The target was a BadM/Rrf2 family transcriptional regulator from Campylobacterota, possibly a single domain of it.

Target sequence: MLLTRASEYALLSLDKIRKSEQPIGSEQLARELCIPKSFLAKILHNLAKQEILESHRGAQGGFTIKAGMDQISVYDVILAAEGKSPAVFDCTQYAENCPNGSIGGCAISPFLATFQGKIDDFLNELTLDQLFVD

Starting minibinder sequence: GELEEIYELYREAIEAAENGNDDEAMKLLEELLDLAVEIMFKAISSSSKEDKKNRKRFFFMFMKMLDRVLDDFDAFLRRNS

A model of the two together, with the target as the first chain:
């Protein structure tokens, strides 16, 4: 799956946070995006852990953008939100997930690697400032 | 439009695979991905105010469509393996 729910919500959160003059808390952001607070809190924590967001404590705390929007790709956000790279098929990253049960010898694996490469290149070239415009 | 061209390439790829022409099916899917990336870059690169306004929505819609096409093709390969 190229764009999971976690990755989608990560991108949507970043778009809302970048527009805010104040830090946004996970509770407010969960209400605005209509998603479970605990799910969003985990996503925001992962983004902060990767230094895409900055976490602020206190009554007016929450999250702000830390990384430059022109320096963070959509690929970086997906990786931070999921903890793994986006995959075209289950077996594109390693042979043990091959549907045919083959290891290292699958006849279609060169094509799958090519497909994965094309998508990875696109997602790496797409920066957040290109995607999120005013 | 361009989204219809992607769907046509997908349909042709599945049809080729159904006929036992696996190499042709994979080449058609490669053409589909090349076209998909081209469409996305054109949309992202547009300086049109209307295109900029819709860029985010188009990106999510297009990624979900591409995921669906790839999932359908993956399911087909699993049925025939």
């Amino acid at each position: 799956m190229l764009l999971t729910r976690a990755s989608e919500y990560a991108l949507l959160s970043l778009d809302k946070i970048r527009k805010s003059e104040q830090p946004i808390g996970s509770e407010q952001l969960a209400r605005e995006l209509c998603i479970p607070k605990s799910f969003l809190a985990k996503i925001l924590h992962n983004l902060a852990k990767q230094e895409i967001l900055e976490s602020h404590r206190g009554a007016q705390g929450g999250f702000t953008i830390k990384a430059g929007m022109d320096q963070i790709s959509v690929y970086d956000v997906i990786l931070a939100a999921e903890g793994k790279s986006p995959a075209v098929f289950d077996c594109t990253q390693y042979a043990e997930n091959c549907p045919n049960g083959s290891i290292g010898g699958c006849a279609i694996s060169p094509f799958l690697a090519t497909f994965q490469g094309k998508i990875d290149d696109f997602l790496n070239e797409l920066t957040l400032d290109q995607l999120f415009v005013d | 439009g361009e989204l219809e061209e992607i769907y046509e390439l997908y349909r042709e790829a599945i049809e080729a695979a159904e006929n036992g022409n696996d190499d042709e099916a994979m080449k058609l899917l490669e053409e589909l991905l090349d076209l998909a990336v081209e469409i996305m870059f054109k949309a992202i690169s547009s300086s049109s105010k209307e295109d900029k306004k819709n860029r985010k929505r188009f990106f999510f819609m297009f990624m979900k469509m591409l995921d669906r096409v790839l999932d359908d093709f993956d399911a087909f390969l699993r049925r025939n393996s």

All structures and binding effects described here were computationally predicted, and none was measured in a laboratory.

## Variant 1

Relative to the starting design, the first reference, binder mutations p.Arg55Glu+p.Leu70Trp were predicted to strongly disfavor complex formation. Arg55 had hydrogen-bonded to the backbone of target Gln130, which Glu55 only grazed. Trp70 reached target Leu112 and Phe115 but left Leu2, while binder Met26, Leu29 and Glu30 lost Phe115. The bulky indole may have displaced the neighboring helix.

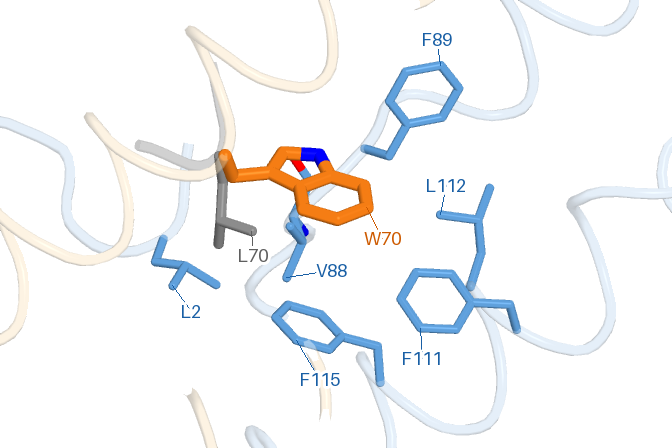
Close-up of p.Leu70Trp with target Leu2, Val88, Phe89 and Phe115 (old side chain gray, new orange, target residues blue). These views use one predicted model apiece and draw its polar contacts as dashes; the description keeps to bonds found in a majority of the models.

## Variant 2

In the model, p.Lys52Glu+p.Phe59Met rendered the binder far less potent than the reference. On helix 3, Lys52 had touched target Val133, and Phe59 had sat among target Val74, Phe122, Leu126 and Leu131. The variant could not be placed reliably, so its contacts were unknown. Flexible methionine may have filled that hydrophobic pocket less well than a ring.

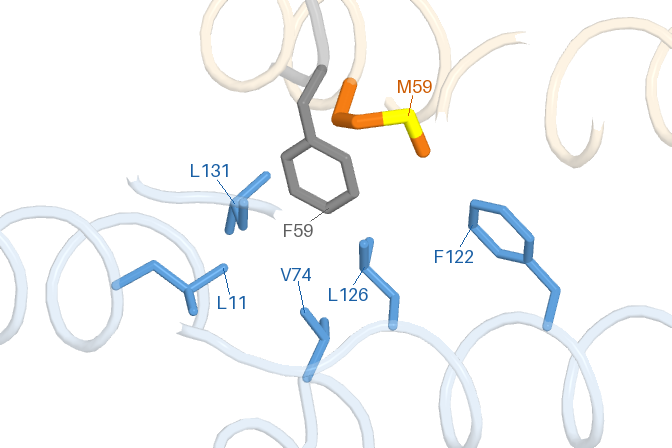
Close-up of p.Phe59Met with target Val74, Phe122, Leu126 and Leu131.

## Variant 3

If tested, p.Lys56Arg+p.Phe60Asn would be expected to fall far behind the reference. Arg56 kept the salt bridge to target Asp15 but lost the packing on Phe132. Phe60 had covered target Leu3, Glu8, Leu11 and Leu12, whereas small, polar Asn60 hardly reached this patch, probably leaving the leucines exposed.

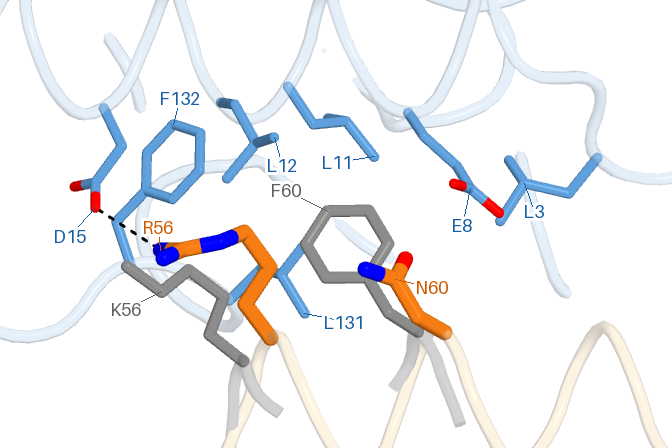
Close-up of p.Lys56Arg+p.Phe60Asn with target Leu3, Glu8, Leu11, Leu12, Asp15 and Phe132.

## Variant 4

Relative to the reference, p.Phe41Lys+p.Ser81Gln was predicted to favor complex formation. On helix 2, Lys41 retained the packing on target Phe122 and added a salt bridge to Glu125, as suits a hydrocarbon stem with a charged tip. At the C-terminus, where serine had no stable partner, Gln81 hydrogen-bonded to target Asn100. Either could have helped, and both were carried into the new reference.

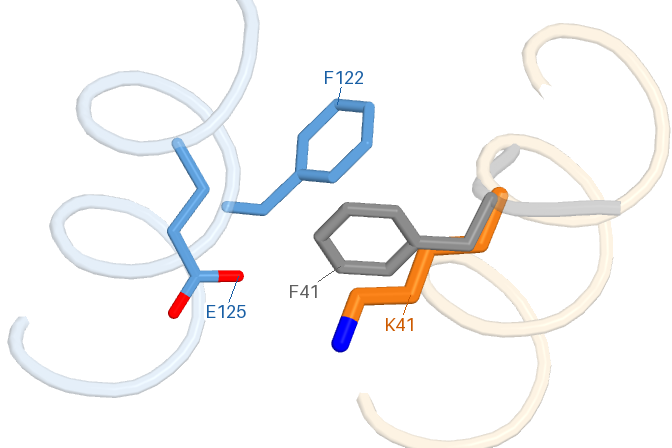
Close-up of p.Phe41Lys with target Phe122 and Glu125.

## Variant 5

The pair p.Asp23His+p.Lys64Arg left the binder about as potent as the reference in the model. His23 rested on target Phe111, which aspartate had only brushed, and Arg64 reproduced the lysine's salt bridge to target Glu8. Either basic residue apparently served there. The reference was retained.

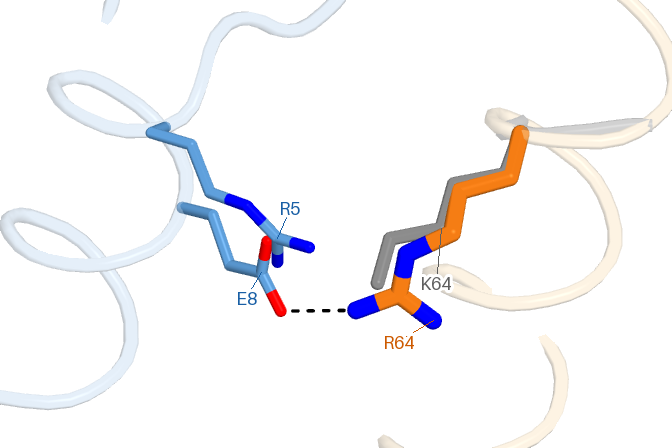
Close-up of p.Lys64Arg with target Arg5 and Glu8.

## Variant 6

In a binding test, p.Ile44Thr+p.Asp67Tyr would be expected to trail the reference by a wide margin. Thr44 still touched target Leu126. Tyr67 stayed against target Met1 and Leu2 but lost the aspartate's hydrogen bonds to the backbone of Leu2 and Leu3, and binder Met63 and Leu66 also lost contacts there. A compact carboxylate probably anchored the target's N-terminus in a way tyrosine could not.

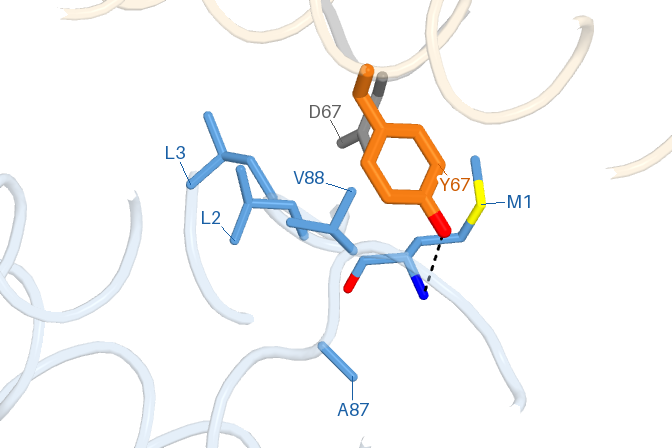
Close-up of p.Asp67Tyr with target Met1, Leu2 and Leu3.

## Variant 7

Compared with the reference, p.Glu30Met+p.Asp74Met+p.Leu77Val favored complex formation in the prediction. Met30 gave up a salt bridge to target Lys118 but extended its packing to Phe111 and Thr114. Met74 removed a negative charge near target Asp90 and reached Tyr94 and Ile108, while Val77 kept contact with Ile108. Broader nonpolar coverage and less repulsion plausibly contributed, and all three mutations entered the reference.

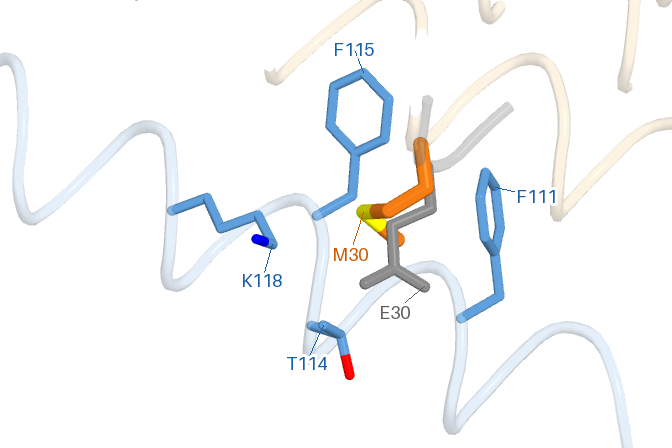
Close-up of p.Glu30Met with target Phe111, Thr114, Phe115 and Lys118.

## Variant 8

The combination p.Leu33Lys+p.Lys52Gln made the binder less potent than the reference, according to the model. Gln52 preserved the contact with target Val133. Lys33, like leucine, lay against target Phe115, Lys118 and Ile119, but brought a positive charge to a largely nonpolar site beside another lysine. Binder Met30 and Asp34 both lost their hold on Lys118, consistent with repulsion.

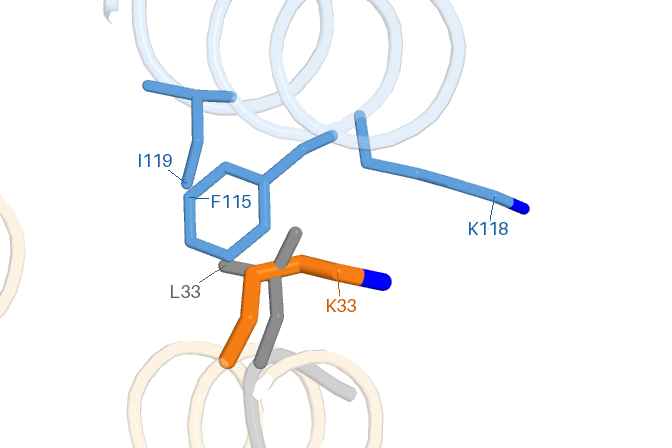
Close-up of p.Leu33Lys with target Phe115, Lys118 and Ile119.

## Variant 9

Were p.Leu33Lys+p.Asp71Leu tested, it would be expected to finish behind the reference. Asp71 had only skimmed target Phe89, and Leu71 found no lasting partner. Lys33 kept the same neighbors, and binder Met30 and Asp34 again disengaged from target Lys118. This recurrence implicated Lys33, although it was never examined alone.

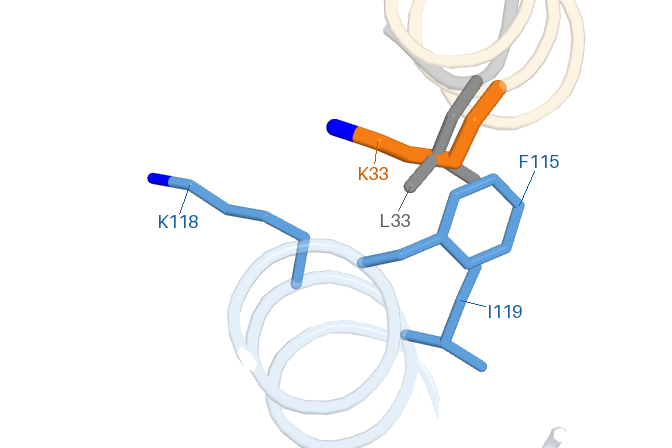
Close-up of p.Leu33Lys with target Phe115, Lys118 and Ile119.

## Variant 10

Against the reference, p.Asp34Trp+p.Lys56Trp was predicted to disfavor complex formation markedly. The mutations removed the salt bridges to target Lys118 and Asp15, respectively. Trp34 spread toward target Phe111 and Phe115, and Trp56 onto Leu11, Leu12 and Leu131, but binder Met26 and Leu29 lost Phe111. The added aromatic surface apparently did not compensate for the lost charge pairs and shifted packing.

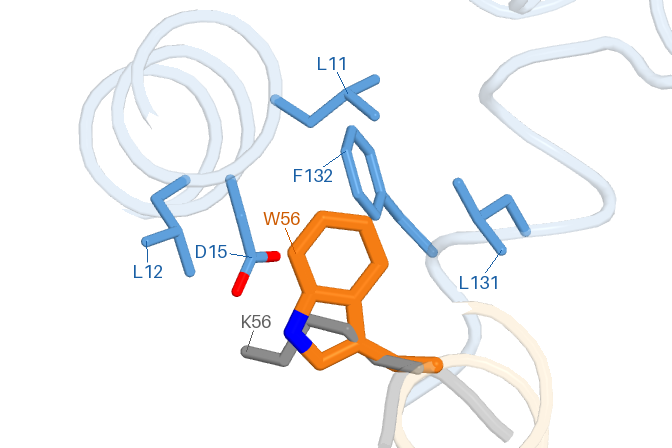
Close-up of p.Lys56Trp with target Leu11, Leu12, Asp15, Leu131 and Phe132.

## Variant 11

With p.Met30Tyr+p.Arg78Ile, the binder's modelled potency roughly equaled that of the reference. Tyr30 kept target Phe111 and Thr114 but not Phe115 or Lys118, and Ile78 only grazed target Tyr94, on which arginine had rested. The contacts did not explain why these losses were tolerated. Neither mutation was kept.

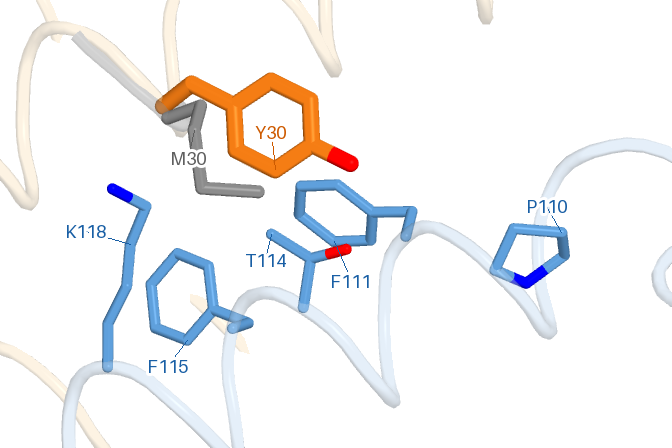
Close-up of p.Met30Tyr with target Phe111, Thr114, Phe115 and Lys118.

## Variant 12

If assayed, p.Leu70Gly+p.Met74Arg would be expected to come out ahead of the reference. Gly70 surrendered the leucine's packing on target Val88, Phe111 and Phe115. Arg74 traded nonpolar contacts for a salt bridge to target Asp90, complementing the charge that the original aspartate had matched. Binder Lys64, Leu66 and Phe76 gained contacts, although Lys41 lost its bridge to target Glu125. Removing bulk may have let helix 3 settle differently, but the two effects were not separated. This variant became the reference.

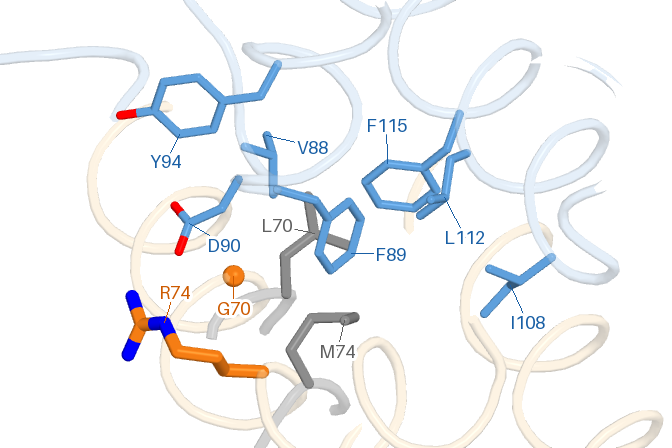
Close-up of p.Leu70Gly+p.Met74Arg with target Val88, Phe89, Asp90, Tyr94, Ile108 and Phe115.

## Variant 13

Relative to the reference, p.Leu33Gly+p.Asn80Asp strongly disfavored the modelled complex. Gly33 all but abandoned target Phe115, Lys118 and Ile119, and Asp80 lost the asparagine's contact with target Ile108. Glycine probably left a cavity and may have loosened helix 2. Together with the lysine variants, this suggested that position 33 needed nonpolar bulk.

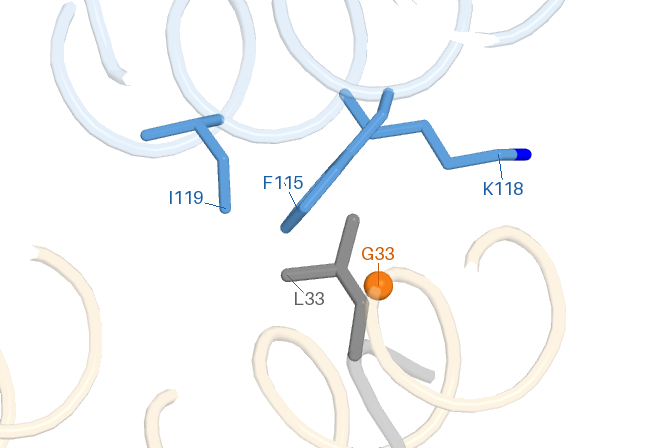
Close-up of p.Leu33Gly with target Phe115, Lys118 and Ile119.

## Variant 14

The set p.Leu29Val+p.Phe60Tyr+p.Val77Ala was predicted to leave the binder less potent than the reference. Val29 kept target Phe111 and added Phe115. Tyr60, however, lost target Leu11 and Leu12, and Ala77 lacked the contacts valine had made with target Phe89 and Leu112. A hydroxyl in one nonpolar patch and a shorter side chain in another could each have cost affinity.

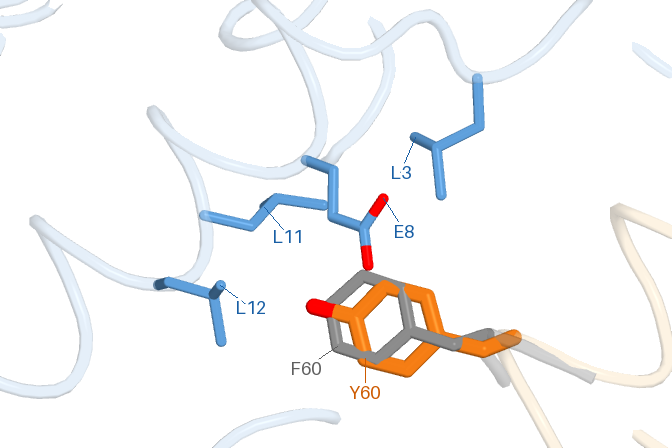
Close-up of p.Phe60Tyr with target Leu3, Glu8, Leu11 and Leu12.

## Variant 15

On testing, p.Ile44Met+p.Arg55Met+p.Val77Glu would be expected to rank below the reference. Met44 preserved the packing on target Phe122 and Leu126. Met55 could not replace the arginine's hydrogen bond to the backbone of target Gln130, and charged Glu77 left target Phe89 and Leu112. Either loss could have mattered, and both echoed earlier variants at these positions.

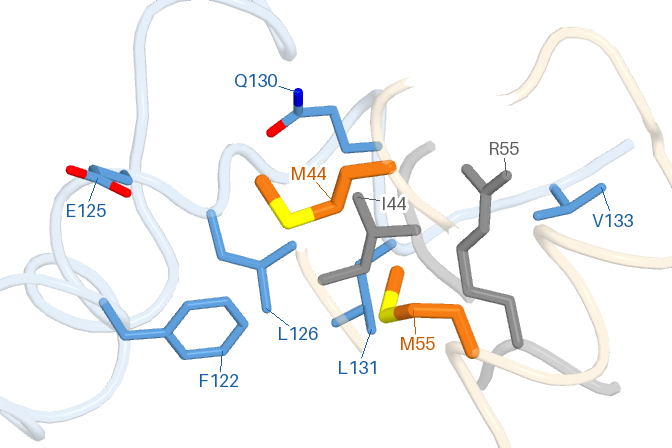
Close-up of p.Ile44Met+p.Arg55Met with target Phe122, Leu126, Gln130, Leu131 and Val133.

## Variant 16

Compared with the reference, p.Phe60Tyr+p.Leu66Phe+p.Val69Ala was predicted to disfavor complex formation. Tyr60 again lost target Leu12, this time with Glu8. Phe66 touched target Phe115 instead of the leucine's partners, Leu2 and Ile119, while position 69 went from marginal contact to no stable contact. The repeated loss of Leu12 suggested that the hydroxyl fitted poorly, although Phe66 may also have contributed.

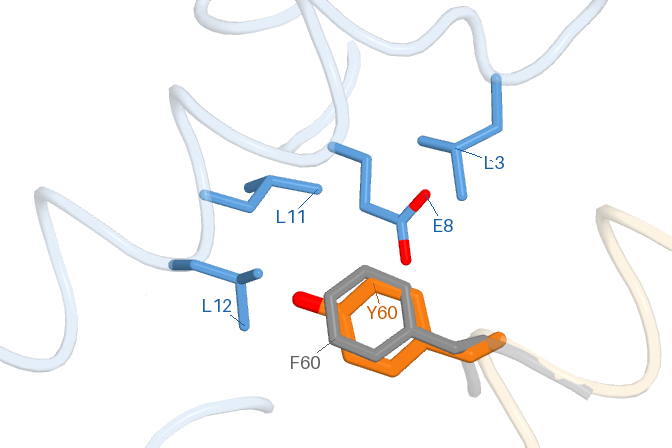
Close-up of p.Phe60Tyr with target Leu3, Glu8, Leu11 and Leu12.

## Final design and target preferences

Variant 12 was the best design overall, with a confidently modelled interface and far better predicted binding than the start. It carried p.Glu30Met+p.Phe41Lys+p.Leu70Gly+p.Asp74Arg+p.Leu77Val+p.Ser81Gln.

Final sequence: GELEEIYELYREAIEAAENGNDDEAMKLLMELLDLAVEIMKKAISSSSKEDKKNRKRFFFMFMKMLDRVGDDFRAFVRRNQ

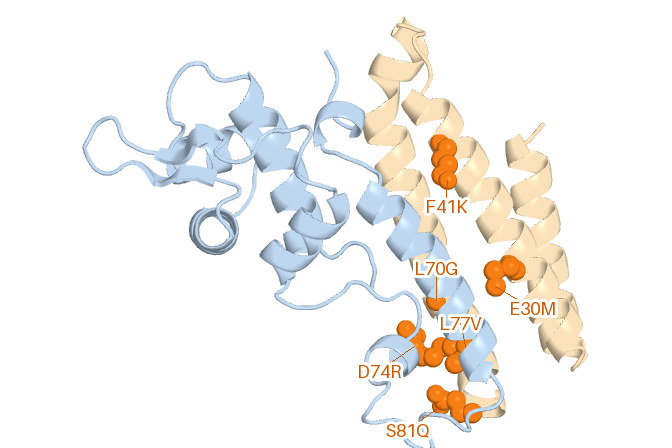
The final complex, with the target pale blue, the binder pale orange and side chains differing from the start as orange spheres.

The predictions favored a nonpolar face on binder helices 2 and 3, although mutations always came in groups, so preferences at single positions were inferred. Position 30 suited methionine or tyrosine against target Phe111, and position 33 suited leucine against Phe115 and Ile119. Phenylalanine was preferred at position 59, by target Leu126 and Leu131, and at 60, over Leu3, Leu11 and Leu12. Binder Leu66 and Val77 covered target Leu2 and Phe89, respectively.

Around this core, the predictions favored specific polar partners: binder Asp67 and Arg55 for the target's backbone, Asp34 for target Lys118, Lys56 for target Asp15, a basic residue at 64 for target Glu8, and Arg74, introduced together with Gly70, for target Asp90. Features to avoid, on these predictions, were lysine or glycine at 33, methionine at 59, asparagine or tyrosine at 60, alanine or glutamate at 77, tryptophan at 70, and replacements that broke the backbone hydrogen bonds or the salt bridges at 34 and 56.